Review of substitutions in a nanobody designed against a DUF7660 protein

The target was a DUF7660 domain-containing protein from Rhizobiaceae, possibly just one domain of the full protein. The site was a largely helical surface with adjoining loops, including the end of the chain, and it mixed aromatic and acidic side chains.

Target sequence: MNIESVIDQQSFLEYLASIRTDFESGAVRWENTDLASYLEAMSAWLKDSAPQSEANPWKLAAFLLQAGAFYE

Starting nanobody (VHH): QWQLVESGGGLVQAGGSLRLSCTASGFTLAIYYAGWYRQTAGNEREWVAFINPLGSTEYADSVKGRFTISRDNAKNTVYLQMNSLKPEDTAVYYCATSKRGGNGPIPDNAYWGQGTPVTVSS

Predicted starting complex, target first:
Amino acid sequence: MNIESVIDQQSFLEYLASIRTDFESGAVRWENTDLASYLEAMSAWLKDSAPQSEANPWKLAAFLLQAGAFYE
Amino acid sequence: QWQLVESGGGLVQAGGSLRLSCTASGFTLAIYYAGWYRQTAGNEREWVAFINPLGSTEYADSVKGRFTISRDNAKNTVYLQMNSLKPEDTAVYYCATSKRGGNGPIPDNAYWGQGTPVTVSS
């Protein structure tokens, strides 16, 4: 699912399901594959990205999930 | 292997327009800052524009109102639309990605493309 499509609760739920499926299938290789590394990547990304005062919160949440998987 | 590849440079008349593209491979561009820099022979790279992960943009004063940075995350690509081009815009344009944005000095630990030359003739 394209992250740009995430604008509300429904599209976020669809995105969340898609990244779960991607992880379970192994079709997409994640950089962070254990919970601790995933949470650390989310935290690091949020710290690095500066406050996003006008960001759509559902889209921000989707980017945070993507960062957990891939941010180094 | 991370890679950034710029394209779209060339020769253009003053007052004209050009669109540069920068496509990332080996990593997800969407979660990083992306920016454009330019360099003339014998000079340091000059910052032109950046875009943060959520779409907020900043521009150098010399290009405000003429250049627009944008991103297409589905294509893992960042663009620079250059309008009303002037001879002083002649340079090699570099795409860069980094964990932090900034107007000014080249960011530490930035990852760079190879550059695409732009020539604006009078």

The structures and effects on binding described here came from a predictive model, so they are plausible estimates and none was measured. Residues are numbered sequentially along each chain, without an antibody numbering scheme.

Each variant made one substitution in the reference, meaning the best design up to that point. A substitution was carried forward only when its variant became the reference.

1. I31K, in CDR1, gave a far lower predicted affinity than the starting design. The isoleucine had rested against target Q66, A67, F70 and Y71, with its backbone hydrogen-bonded to target W45. The lysine variant could not be placed reliably, probably because a charge is costly to bury in this largely nonpolar patch.

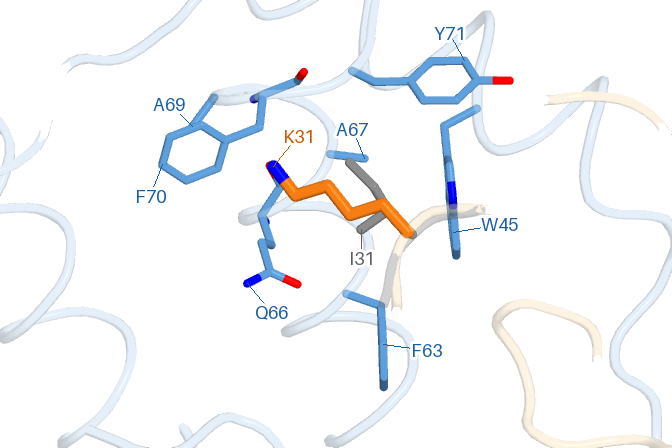
I31K is overlaid on the earlier pose, with the old side chain gray, the new one orange and target residues, including W45, F70 and Y71, blue. Throughout, dashed lines are the polar contacts of just the one model drawn; the text follows the consensus of the predictions, so the two can differ.

2. Y32H, also in CDR1, left predicted affinity about the same and was not kept. Histidine preserved the tyrosine's packing against target Y71 but lost its hydrogen bond to the backbone of target E72. Binder K99 traded its earlier contacts for packing and a salt bridge with E72, and binder L54 reached target W45, which may have compensated.

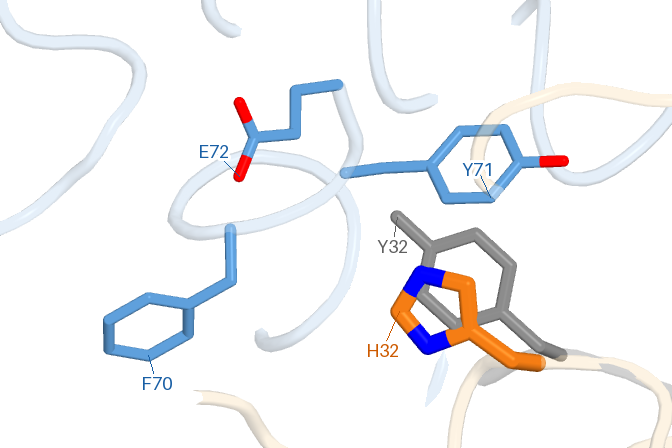
Y32H is shown with target F70, Y71 and E72.

3. With K99Y, in CDR3, predicted affinity was much lower. The lysine had lain against target Y71 and hydrogen-bonded to the backbone of E72, whereas tyrosine yielded no dependable complex. A rigid, bulky ring may not fit where the flexible chain did.

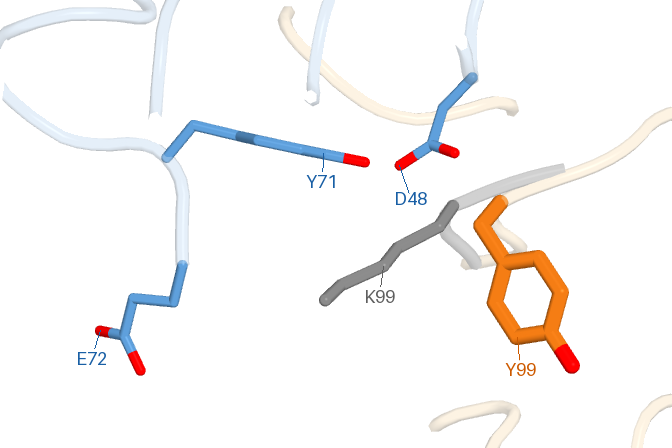
K99Y is superimposed on the earlier pose beside target D48, Y71 and E72.

4. Reversing the charge with K99E also lowered predicted affinity sharply. The lysine's contacts with target Y71 and E72 gave way to an uncertain binding mode. Repulsion from the target's acidic D48 and E72 is a likely cause.

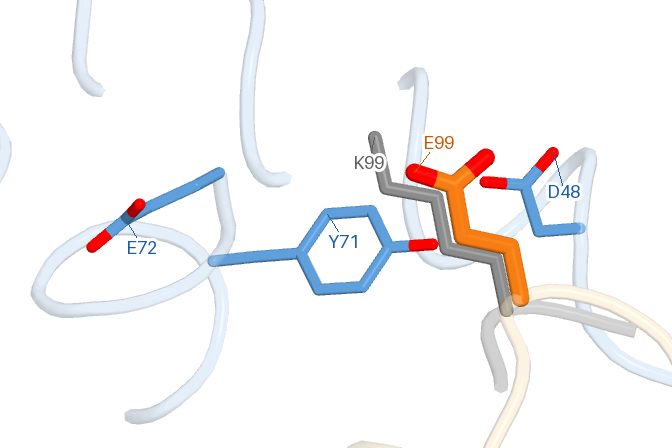
K99E appears with target D48, Y71 and E72.

5. Predicted affinity was essentially unchanged by K99H, and the reference stood. Histidine only grazed target E72, so the lysine's packing and hydrogen bond seemed dispensable. Tyrosine and glutamate had therefore probably done harm through what they introduced, more than through what they removed.

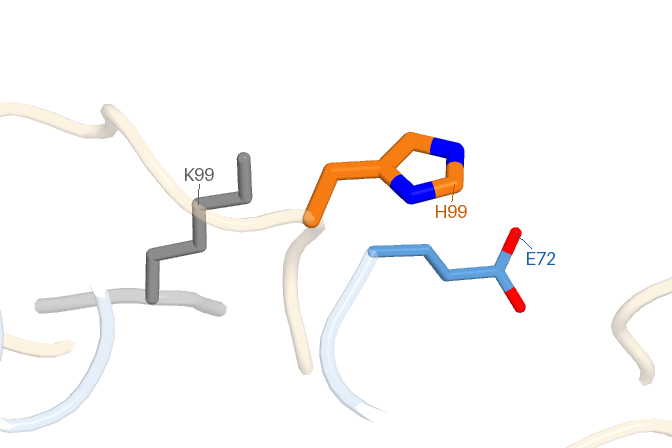
K99H is shown near target E72, with the old binder laid onto the new pose.

6. I31A made predicted affinity far lower. No trustworthy pose remained once the side chain that had touched target Q66, A67, F70 and Y71 was cut to a methyl group. Since alanine adds no charge, the result suggested that this patch needs to be filled.

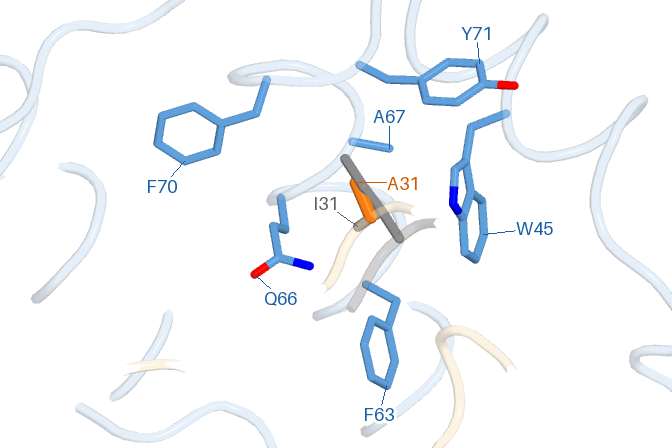
I31A is drawn among target W45, F63, Q66, A67, F70 and Y71.

7. The CDR1 substitution T28S made little difference to predicted affinity and was dropped. Threonine had only brushed target Q66 and F70, while serine hydrogen-bonded to Q66. Binder I31 and L54 also gained packing against target W45 and P51, respectively, but the added contacts brought no clear benefit.

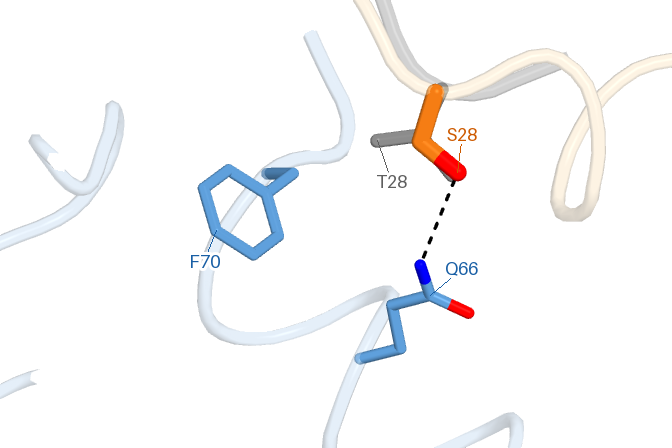
T28S is shown beside target Q66 and F70.

8. Predicted affinity was lower with Y32K. The tyrosine had met target Y71 and the backbone of E72, and with lysine the nanobody's placement became doubtful. A positive charge near the acidic end of the target apparently could not make up for the missing ring.

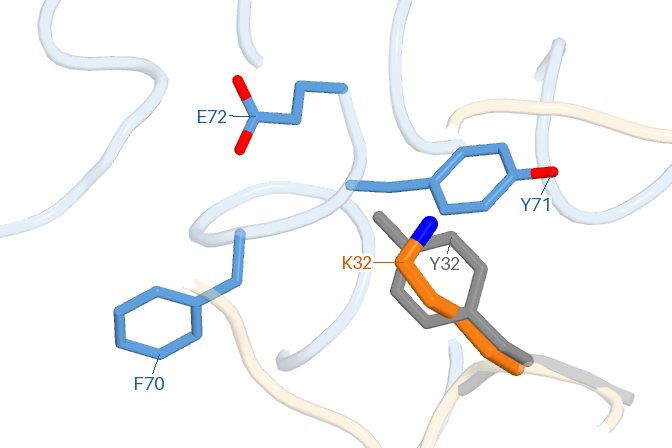
Y32K appears next to target F70, Y71 and E72.

9. L29F, in CDR1, gave a higher predicted affinity, and this variant became the reference. Neither leucine nor phenylalanine touched the target consistently, but binder T28 now packed against target F70 and binder L54 against target P51. The larger side chain may have settled the loop from within, though the contacts did not establish this.

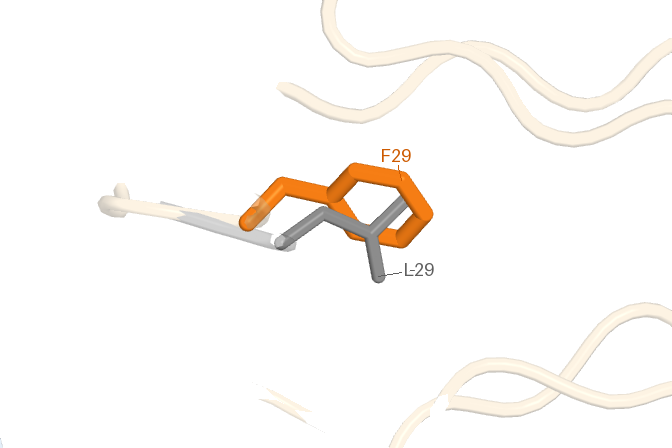
L29F is shown with no target residue close enough to be drawn.

10. Against the new reference, Y32M had a much lower predicted affinity. The tyrosine's contacts with target Y71 and E72 were replaced by no convincing arrangement. Methionine is sizeable and nonpolar, so hydrophobicity alone seemed insufficient here.

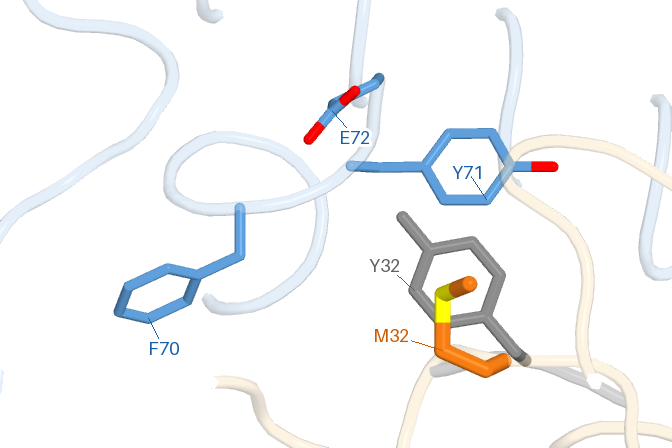
Y32M is drawn with target F70, Y71 and E72.

11. Y32I likewise lowered predicted affinity by a wide margin, leaving the pose unresolved. A branched aliphatic side chain presumably could not reproduce the flat face that tyrosine offered to target Y71, and it had no group to hydrogen-bond with E72.

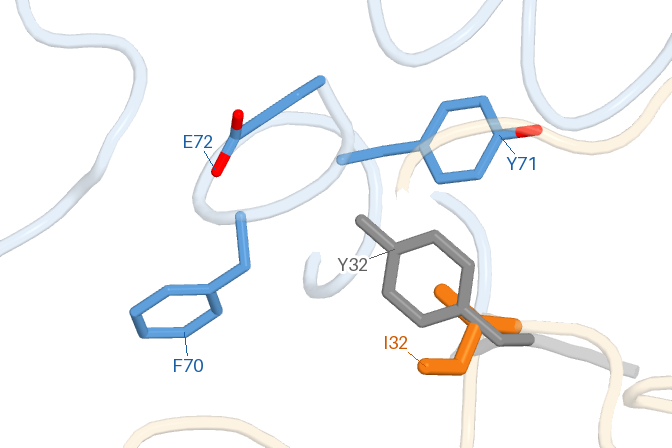
Y32I is seen alongside target F70, Y71 and E72.

12. I31M resulted in lower predicted affinity. Methionine kept the backbone hydrogen bond to target W45 and the packing against Q66, A67 and Y71, but it leaned on W45 and let go of F70. Binder T28 also lost its packing against target Q66. A flexible nonpolar chain thus preserved a pose, yet seemed to fit less well than isoleucine.

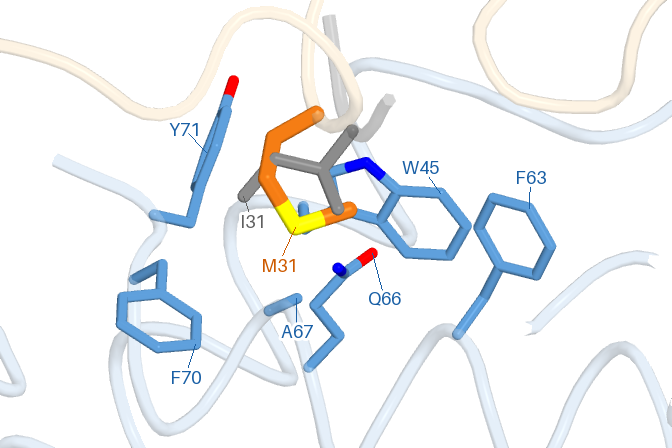
I31M is shown among target W45, F63, Q66, A67, F70 and Y71.

13. For Y32V, predicted affinity was far lower, and no reliable complex emerged. Valine was probably too short to cover target Y71 as tyrosine had, and its side chain could not replace the hydrogen bond to E72.

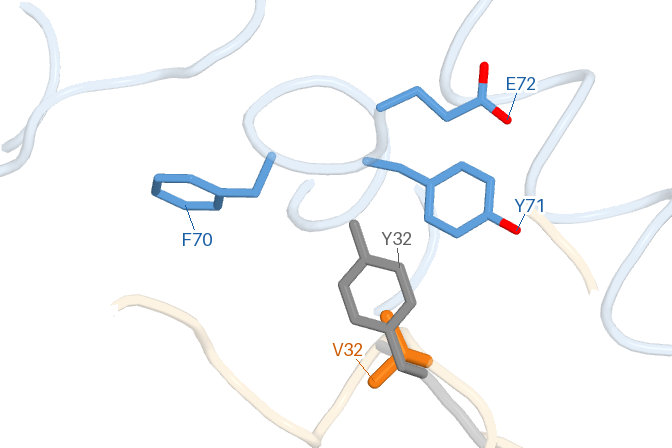
Y32V appears with target F70, Y71 and E72.

14. In CDR2, P53N lowered predicted affinity. Proline had sat against target W45 and F63, whereas asparagine kept W45 and exchanged F63 for packing and a hydrogen bond with S49. The nanobody shifted, and its N52 bonded to the backbone of target S49. Binder I31 gained packing with target W45 and F63 but lost F70, and binder T28 lost both Q66 and F70. The new polar contacts apparently did not repay the disturbed packing or the loss of proline's rigidity.

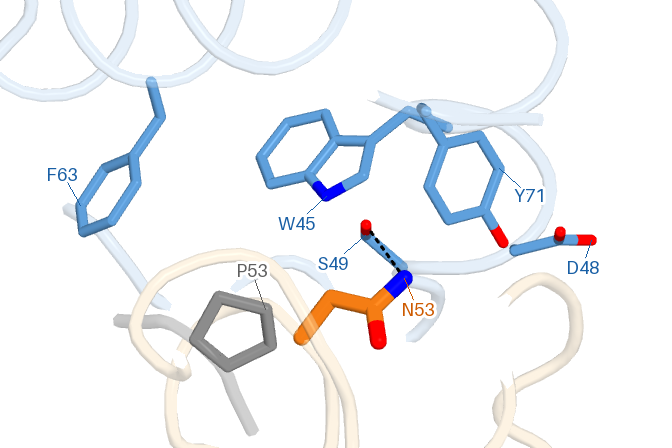
P53N is drawn with target W45, D48, S49, F63 and Y71.

15. Predicted affinity was higher with N52F, in CDR2, which joined L29F in the reference. Asparagine had scarcely reached target S49, while phenylalanine packed against target A50. Binder W2 gained contact with target E72, and binder L54 with target W45 and Q52. Meanwhile binder T28 lost packing against target Q66 and F70, and binder I31 against target A67. The ring may have helped by covering surface that the small polar residue left unused.

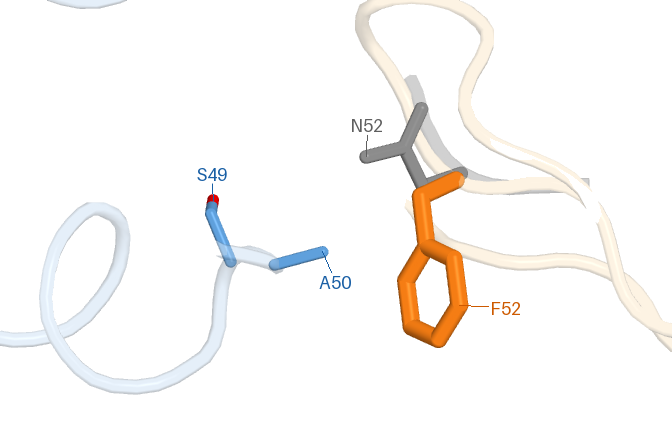
N52F is shown beside target S49 and A50.

16. Y32V, now made on the L29F+N52F reference, again gave a far lower predicted affinity. Without the tyrosine against target Y71 and E72, the pose was once more uncertain. The change in CDR2 evidently had not relieved the need for a ring at binder position 32.

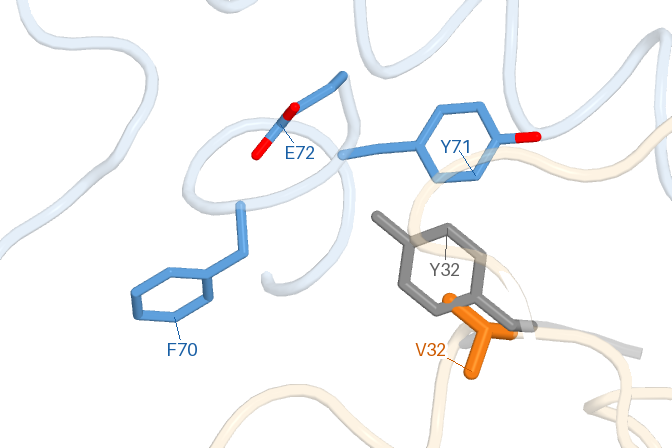
Y32V is seen near target F70, Y71 and E72.

17. Y33I, in CDR1, produced a higher predicted affinity and entered the reference. Tyrosine had made no lasting target contact, and isoleucine only skimmed target D48. Binder T28 regained packing against target Q66, while binder L54 left target W45. Hydrogen bonds from binder S56 to target Q52 and from binder N103 to the backbone of target D48 also disappeared. These contacts did not readily explain the gain.

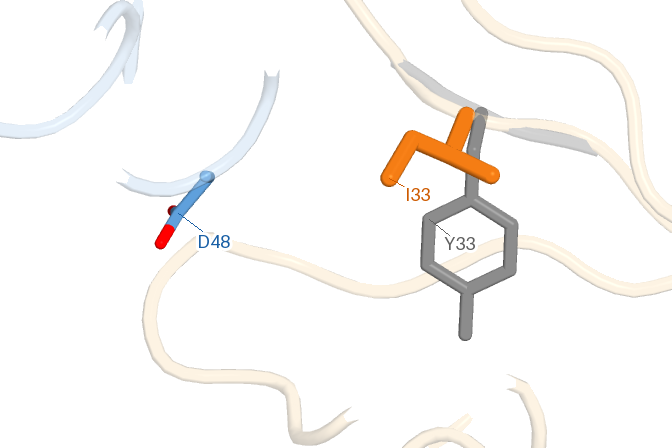
Y33I is shown with target D48.

The best design overall was L29F+Y33I+N52F. Its predicted affinity was far higher than that of the starting nanobody, although the interface was modelled with only moderate confidence.

Final sequence: QWQLVESGGGLVQAGGSLRLSCTASGFTFAIYIAGWYRQTAGNEREWVAFIFPLGSTEYADSVKGRFTISRDNAKNTVYLQMNSLKPEDTAVYYCATSKRGGNGPIPDNAYWGQGTPVTVSS

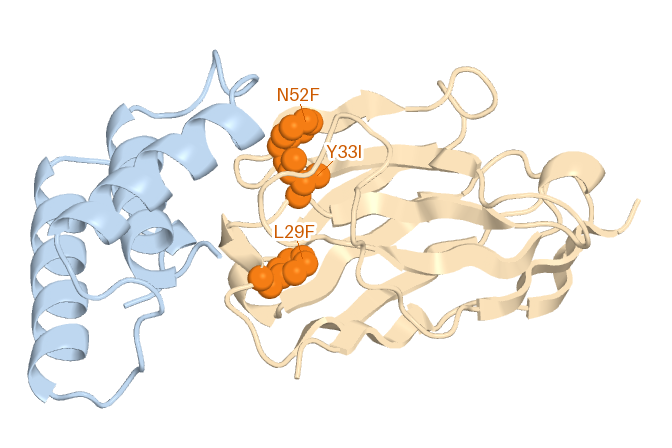
The whole final complex is shown with the target pale blue, the binder pale orange and the side chains that differ from the start as orange spheres.

For this target, the predictions favor a binder anchored by two CDR1 residues. Position 31 does best with isoleucine against target Q66, A67, F70 and Y71, with its backbone bonded to W45, and lysine, alanine and methionine all lowered predicted affinity. Position 32 appears to need an aromatic ring against target Y71, either tyrosine or histidine, so aliphatic residues and lysine are best avoided there.

In CDR2, the predictions favor nonpolar packing. Binder F52 finished against target S49 and P51, and binder P53, against target W45 and F63, was preferred to asparagine. Binder position 99, beside target E72, accepts lysine or histidine but disfavors glutamate and tyrosine. The final model also placed binder L54 against target Q52, K59, L60 and F63, and binder R100 in a salt bridge with target E40, though neither position was varied. Around these contacts, the predictions favor phenylalanine at binder position 29 and isoleucine at 33, even though they make little or no contact with the target.